Design review of a minibinder against a Paniceae zinc-binding domain protein

The target was a reverse transcriptase zinc-binding domain-containing protein from Paniceae, possibly just one domain of it. The site was mostly helical, with hydrophobic, polar and charged side chains.

Target sequence: MKQIAGNISGAPTEEIAFHLFFSCTFSKSCWQAINIIRRDNLHFFQMMKRARQDFQHWFFMEVFIIATWHIWKQRNNLIFEGKRTTVGGWFSNFIDEARLQAHRIKEDKRQAFLSWADSVHLS

Starting binder, 78 residues: MAEEDLEELEDLKEFAKFFKKEEEKELKKMIKDLKKDDKDDDKDVKKLEKKLDMLEEFFDFFFKFVDKLIKELKKKMN

The two are predicted to dock like this:
Amino acid sequence: MKQIAGNISGAPTEEIAFHLFFSCTFSKSCWQAINIIRRDNLHFFQMMKRARQDFQHWFFMEVFIIATWHIWKQRNNLIFEGKRTTVGGWFSNFIDEARLQAHRIKEDKRQAFLSWADSVHLS
Amino acid sequence: MAEEDLEELEDLKEFAKFFKKEEEKELKKMIKDLKKDDKDDDKDVKKLEKKLDMLEEFFDFFFKFVDKLIKELKKKMN
Repeated sequence: MKQIAGNISGAPTEEIAFHLFFSCTFSKSCWQAINIIRRDNLHFFQMMKRARQDFQHWFFMEVFIIATWHIWKQRNNLIFEGKRTTVGGWFSNFIDEARLQAHRIKEDKRQAFLSWADSVHLS
Repeated sequence: MAEEDLEELEDLKEFAKFFKKEEEKELKKMIKDLKKDDKDDDKDVKKLEKKLDMLEEFFDFFFKFVDKLIKELKKKMN
């Protein structure tokens, strides 16, 4: 039921959407705060593969989804409510969501995820 | 190795589906609550509906990305 998305003639819409979330200065600072270093000279797919390799935990993609989603929400708060976005505010929301979502991760992987979330701190 | 990576990506799809569904549910509840209160908040409803559209677009592209990774892994396993 996505008539609008189906009317886009295969343009690189997914590349544009991911680029917007990952290329702005705010987004870069958020990724840096959780020690995920984005390499701007790489195409998105290669950037993701490299970041996953550097992260070295099996829950990289869960972290990536939660972090990216909260970047989207912070940008929408600025647009629709005029609220300033801060890396500290993003980080607080990210950590709270990560702990909430941990219960949906397989039990044998959950403790590593929670231990990682407890170890990440803003400098 | 490749089999463990494939399992991780399929587990990720289930996590992402659940995560998207919960965020979609929250946005729809906010829209329903605004319409129920009979407020003249048409601009606020339209903003939330735009957020819902962007949520759908983001996860549609995310699932395409994950499916591409799965396809590449399956090729290497052959």

Every structure and outcome here is a computed view of the interface, not a laboratory measurement.

1. Introducing Leu12 to Ala, Glu23 to His and Lys68 to Met greatly improved predicted binding. The starting binder could not be placed reliably. Now, on its first helix, Ala12 rested on target Met61, and His23 lay against target Trp69 and hydrogen-bonded to target Glu97. On the second, Met68 met target Phe45. Shedding charges beside aromatic rings plausibly helped, though no substitution was isolated. This became the current lead.

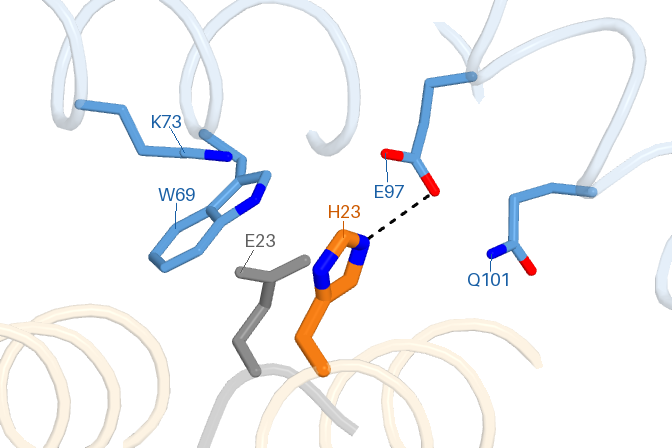
Glu23 to His near target Trp69 and Glu97, with the old side chain gray, the new one orange and target residues blue. In every panel, a dashed line is a polar contact in that particular model; the text follows the consensus of the predictions, so the two can differ.

2. With Phe19 to His and His23 to Leu, affinity probably sank below the current lead's, and the pair was dropped. Phe19 had covered target Ile65, Ile66, Trp69, Glu97 and Gln101, whereas the more polar His kept only Gln101. Leu23 still touched target Trp69 but could not hydrogen-bond to Glu97. Either loss could have been responsible.

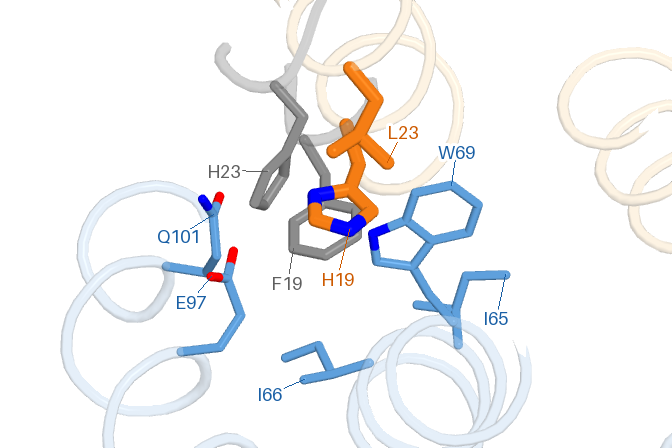
Phe19 to His and His23 to Leu, with target Ile65, Ile66, Trp69, Glu97 and Gln101.

3. In the Glu8 to Asn, Glu22 to Leu variant, the modelled hold on the target was stronger, and both were kept. Position 8 exchanged a salt bridge to target Arg52 and packing on Trp58 for a hydrogen bond to target Lys109. Position 22 lost its hydrogen bond to target Gln101. These contacts did not explain the gain.

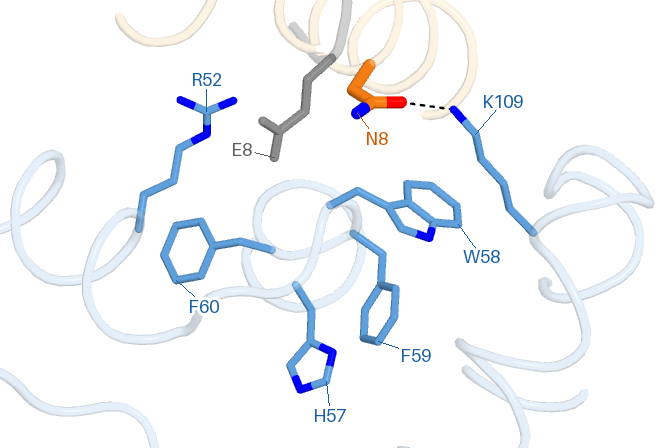
Glu8 to Asn, with target Arg52, Trp58 and Lys109.

4. Predicted binding of the Phe15 to Asn, Phe62 to Gln variant was judged about equivalent, so the current lead stayed. Asn15 largely vacated the broad patch around target Ile66, Arg104 and Ile105. Gln62 left target Met61, kept Phe64 and Ile65, and hydrogen-bonded to Thr68. That bond and new packing by binder Phe61, Phe65 and Val66 may have compensated.

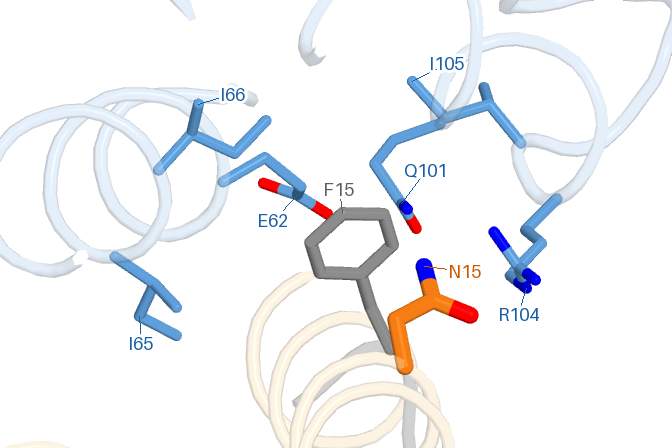
Phe15 to Asn, with target Glu62, Ile66, Arg104 and Ile105.

5. Modelling suggested that, with Phe59 to Ile and Phe61 to Met, the binder roughly retained its affinity. Ile59 lost target Trp69 and only grazed Ile65. Met61 left target Phe18, Phe44 and Phe45, lying against Glu14 and Ala17 instead. Both binder rings seemed replaceable by other hydrophobic groups, but neither substitution was adopted.

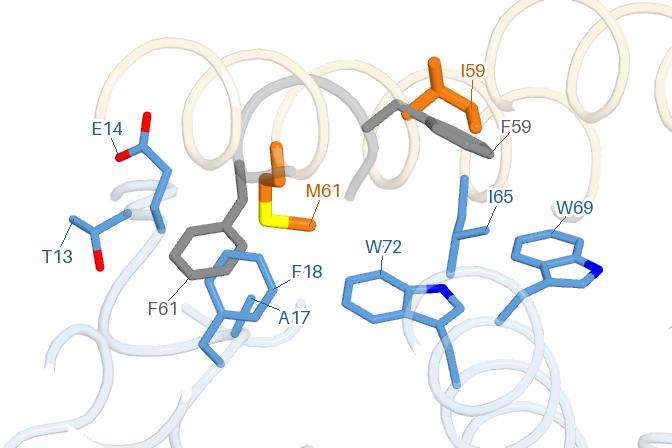
Phe61 to Met and Phe59 to Ile, with target Glu14, Ala17, Phe18, Ile65 and Trp69.

6. The Asp5 to Glu, Met30 to Arg variant was predicted to outperform the current lead, and replaced it. Position 5 kept its salt bridge to target Arg52, and binder Asn8 gained a hydrogen bond to the target's Trp58 backbone. Neither residue at position 30 touched the target steadily. Glutamate's longer reach or a more polar exposed surface may have helped.

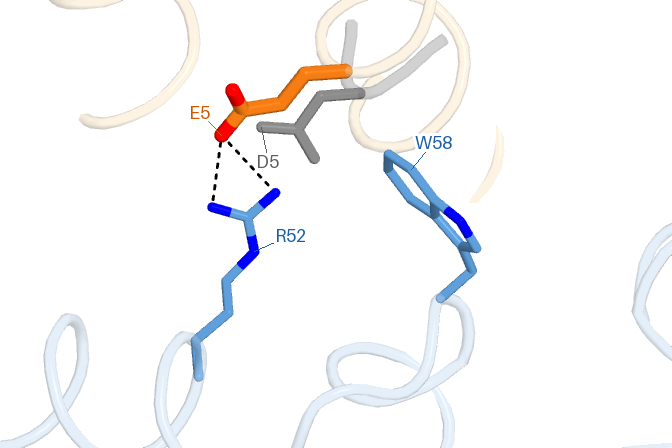
Asp5 to Glu, with target Arg52 and Trp58.

7. Asp60 to Glu had no clear effect on predicted binding and was set aside. Neither acid made steady contact with the target, so an extra methylene presumably had little to act on.

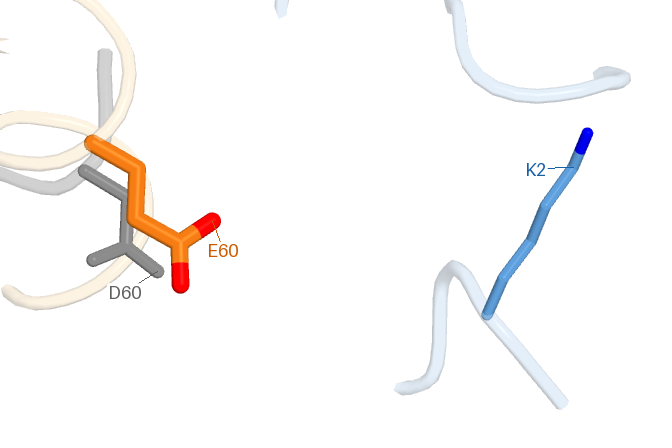
Asp60 to Glu, with target Lys2.

8. With Glu5 to Ser and Glu57 to Tyr, affinity probably fell, and the current lead stood. The short, neutral Ser5 lost the salt bridge to target Arg52, although binder Glu4 took one up. Tyr57 merely brushed target Ala11, where Glu57 had made no steady contact. Binder Leu9 and Phe61 also lost packing on target Arg52 and Met48, respectively, leaving the cause uncertain.

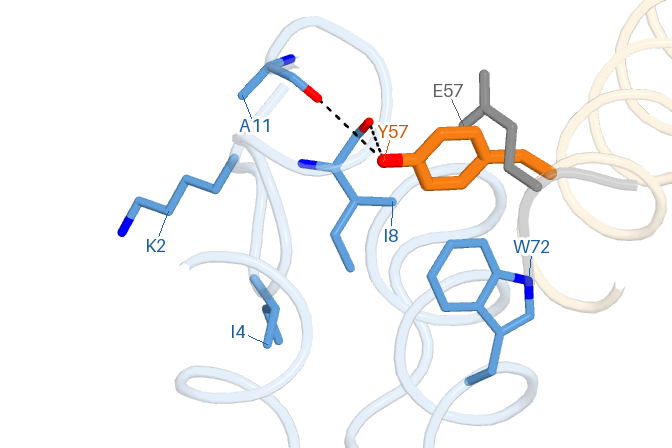
Glu57 to Tyr, with target Ile4, Ile8 and Ala11.

9. In the Phe15 to Ala, Phe58 to Tyr variant, the computed hold was far weaker, and neither was kept. Ala15 lost the whole patch around target Ile66 and Arg104. Tyr58 left target Trp72 but hydrogen-bonded to Thr68 and the backbone of Ile65 and Trp69. Since Asn15 had been tolerated in trial 4, the lost ring alone was an incomplete explanation, and crowding a hydroxyl against the target helix may have been costly.

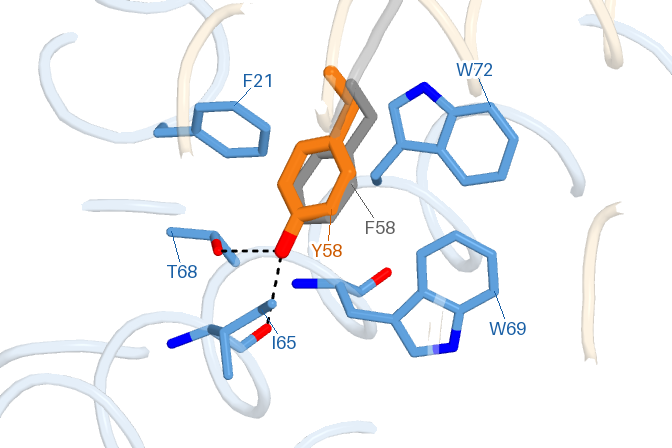
Phe58 to Tyr, with target Phe21, Ile65, Thr68, Trp69 and Trp72.

10. Predicted binding of the Lys51 to Asp variant was judged better, making it the current lead. Lys51 had touched target Phe80 and formed a salt bridge with Glu81. The shorter Asp instead accepted hydrogen bonds from target Trp72 and Asn76. Binder Lys43 and Lys47 gained hydrogen bonds to target Phe80 and Asn76, and Leu27 reached target Trp69. This polar network apparently outweighed the lost ion pair.

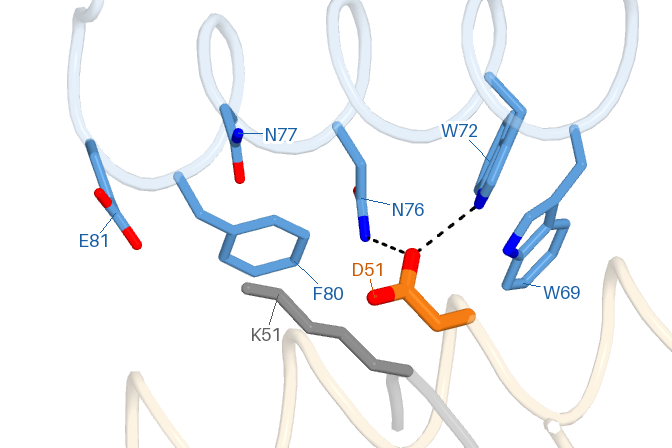
Lys51 to Asp, with target Trp72, Asn76, Phe80 and Glu81.

11. Modelling suggested that Phe62 to Ser cost the binder affinity, so Phe stayed. The ring had rested on target Met61 and Ile65, while Ser scarcely reached Ile65. The new hydrogen bonds from binder Lys43 and Lys47 also disappeared. Ser was probably too short to fill this space as Gln had in trial 4.

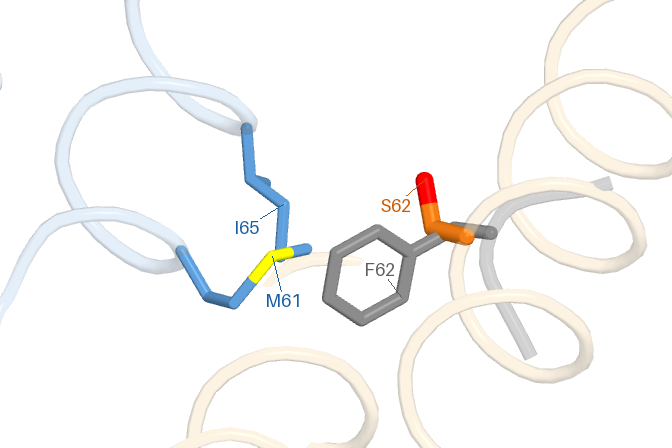
Phe62 to Ser, with target Met61 and Ile65.

12. The Leu27 to Met, Phe62 to Leu variant was expected to perform worse than the current lead and was discarded. Met27 still touched target Trp69, and Leu62 kept target Ile65 while exchanging Met61 for Phe64. Hydrogen bonds from binder Lys43 and Lys47 were again lost, suggesting that even conservative substitutions could unsettle distant contacts.

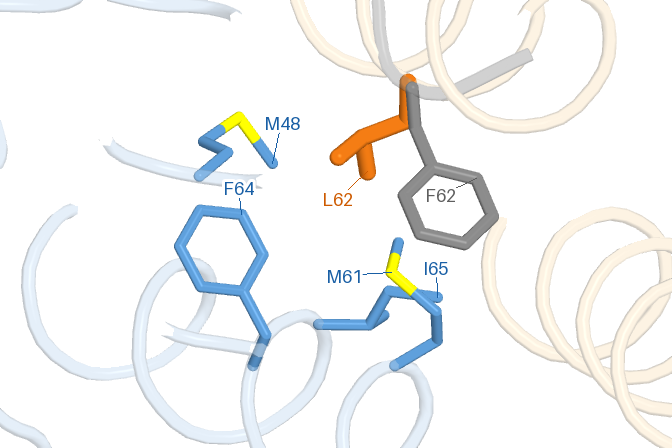
Phe62 to Leu, with target Met61, Phe64 and Ile65.

13. Introducing Phe18 to Gly and Val66 to Leu improved predicted binding, and both were carried forward. Binder Phe18 had leaned on target Arg104, which now hydrogen-bonded to the Gly backbone. Leu66, like Val, touched target Met61, and binder Phe58 gained target Trp69 and Trp72. Removing the ring may have allowed a closer approach, though the larger Leu could also have contributed.

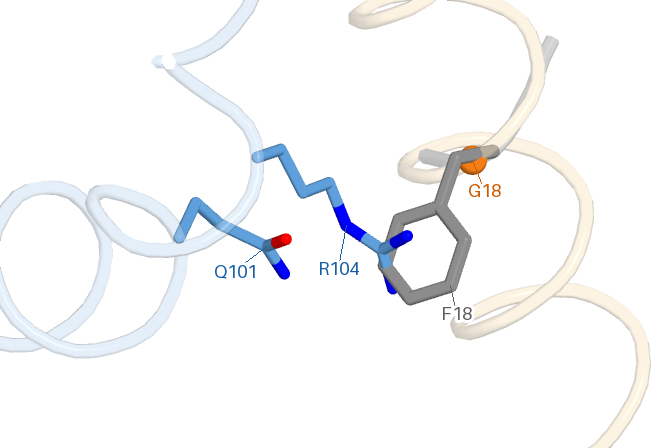
Phe18 to Gly, with target Gln101 and Arg104.

14. With Glu57 to Lys, affinity probably stayed level, and Glu was retained. The side chain left target loop residues Ile4 and Ala5 to form a salt bridge with target Glu14. That pairing may only have offset the lost packing.

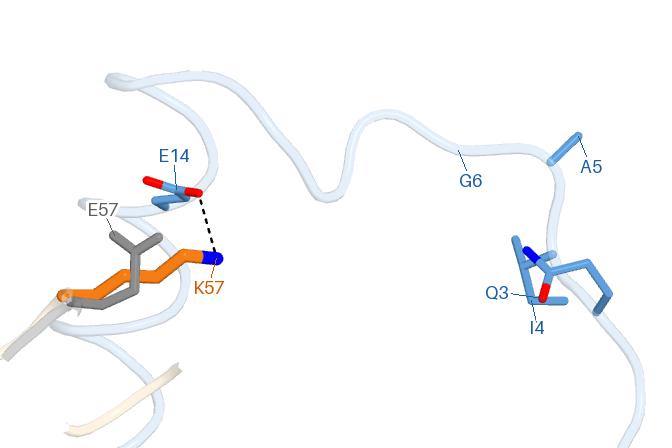
Glu57 to Lys, with target Ile4, Ala5 and Glu14.

15. In the Glu7 to Asp, Met54 to His variant, the predicted hold was far weaker, and the current lead remained. The shorter Asp7 lost the salt bridge to target Lys106. His54 still touched target Trp72, but binder Leu27 and Lys43 lost packing on target Trp69 and Phe80, respectively. Lost reach or a stiffer, more polar group beside Trp72 could have been responsible.

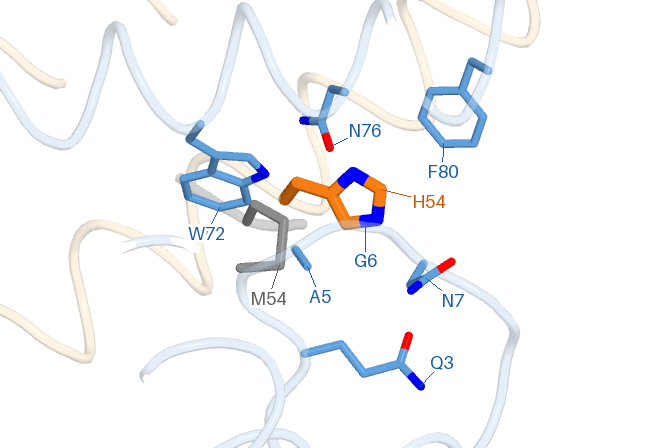
Met54 to His, with target Trp72, Asn76 and Phe80.

16. Predicted binding with Glu5 to Trp, Phe62 to Trp and Leu69 to Ser was judged worse, and none was adopted. Trp5 replaced the salt bridge to target Arg52 with packing. Trp62 reached further, to target Phe22, Phe44 and Met48, while Ser69 gave up target Lys49 and Arg52. The binder shifted, losing hydrogen bonds to target Arg104 and Lys109, perhaps because the larger rings displaced it.

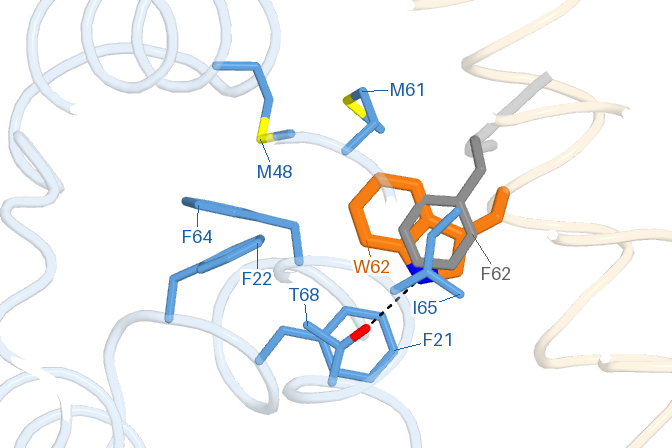
Phe62 to Trp, with target Phe22, Met48, Met61, Ile65 and Thr68.

17. Modelling suggested that, upon Leu27 to Lys, the binder lost affinity, so Leu stayed. Leu had rested on target Trp69, whereas Lys found no steady partner. The binder moved, and its His23 lost the bond to target Glu97. A charged side chain apparently suited this aromatic surface poorly, despite new polar contacts nearby.

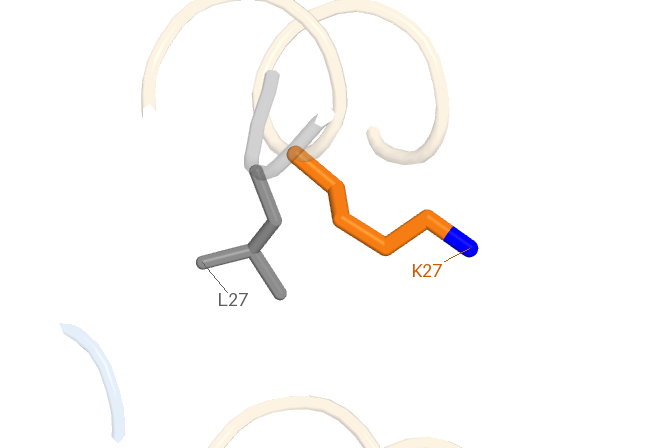
Leu27 to Lys, with the old binder laid onto the new pose.

18. The variant with Leu22 to Gln, Lys50 to Ala and Glu56 to Gly was predicted to perform on par with the current lead and was not adopted. Gln22 hydrogen-bonded to target Gln101 and Arg104, which Leu had only skimmed. Position 50 moved from target Trp72 to Phe80, and position 56 remained without steady contact. Binder His23 lost its packing on target Trp69, possibly cancelling any gain.

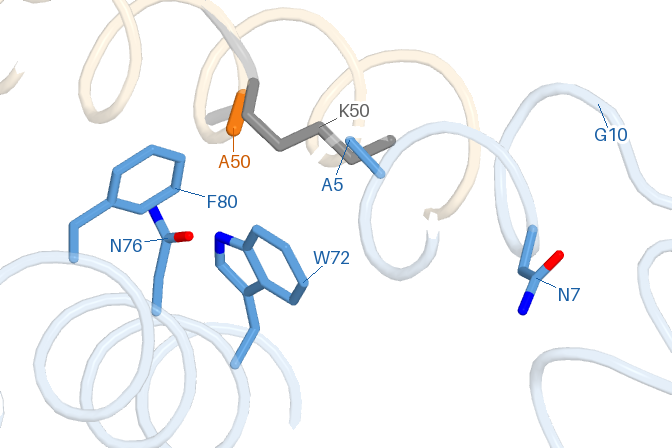
Lys50 to Ala, with target Trp72, Asn76 and Phe80.

The best design came from trial 13 and combined the substitutions of trials 1, 3, 6, 10 and 13. Its interface was modelled with confidence, and its predicted binding far exceeded that of the start.

Final binder: MAEEELENLEDAKEFAKGFKKLHEKELKKRIKDLKKDDKDDDKDVKKLEKDLDMLEEFFDFFFKFLDMLIKELKKKMN

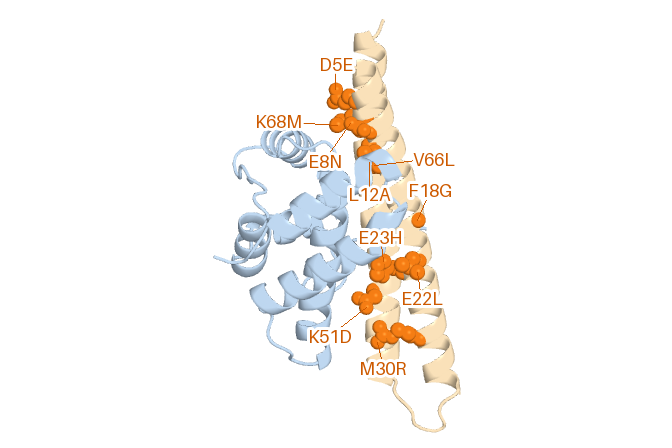
The final complex, with the target pale blue, the binder pale orange and side chains differing from the start as orange spheres.

The predictions favored two binder helices covering the target's hydrophobic surface from Phe45 and Met61 to Ile65, Trp69 and Trp72. The binder supplied Phe at 15, 19, 58 and 62 and aliphatic side chains at 27, 54, 66 and 68, while 59 and 61 tolerated other hydrophobic residues. Around this core, the favored design had Asp51 for target Trp72 and Asn76, His23 for target Glu97, Asn8 for target Lys109, and Gly18 leaving room for target Arg104. Glu5 and Glu7 reached target Arg52 and Lys106.

The clearest single substitutions to avoid were Ser at 62 and Lys at 27. Shortening the acids at 5 or 7, or placing His at 19 or 54, Ala at 15, Tyr at 58, or Leu or Trp at 62, was disfavored only in combination. Added salt bridges and hydrogen bonds did not reliably raise predicted affinity when existing packing was lost.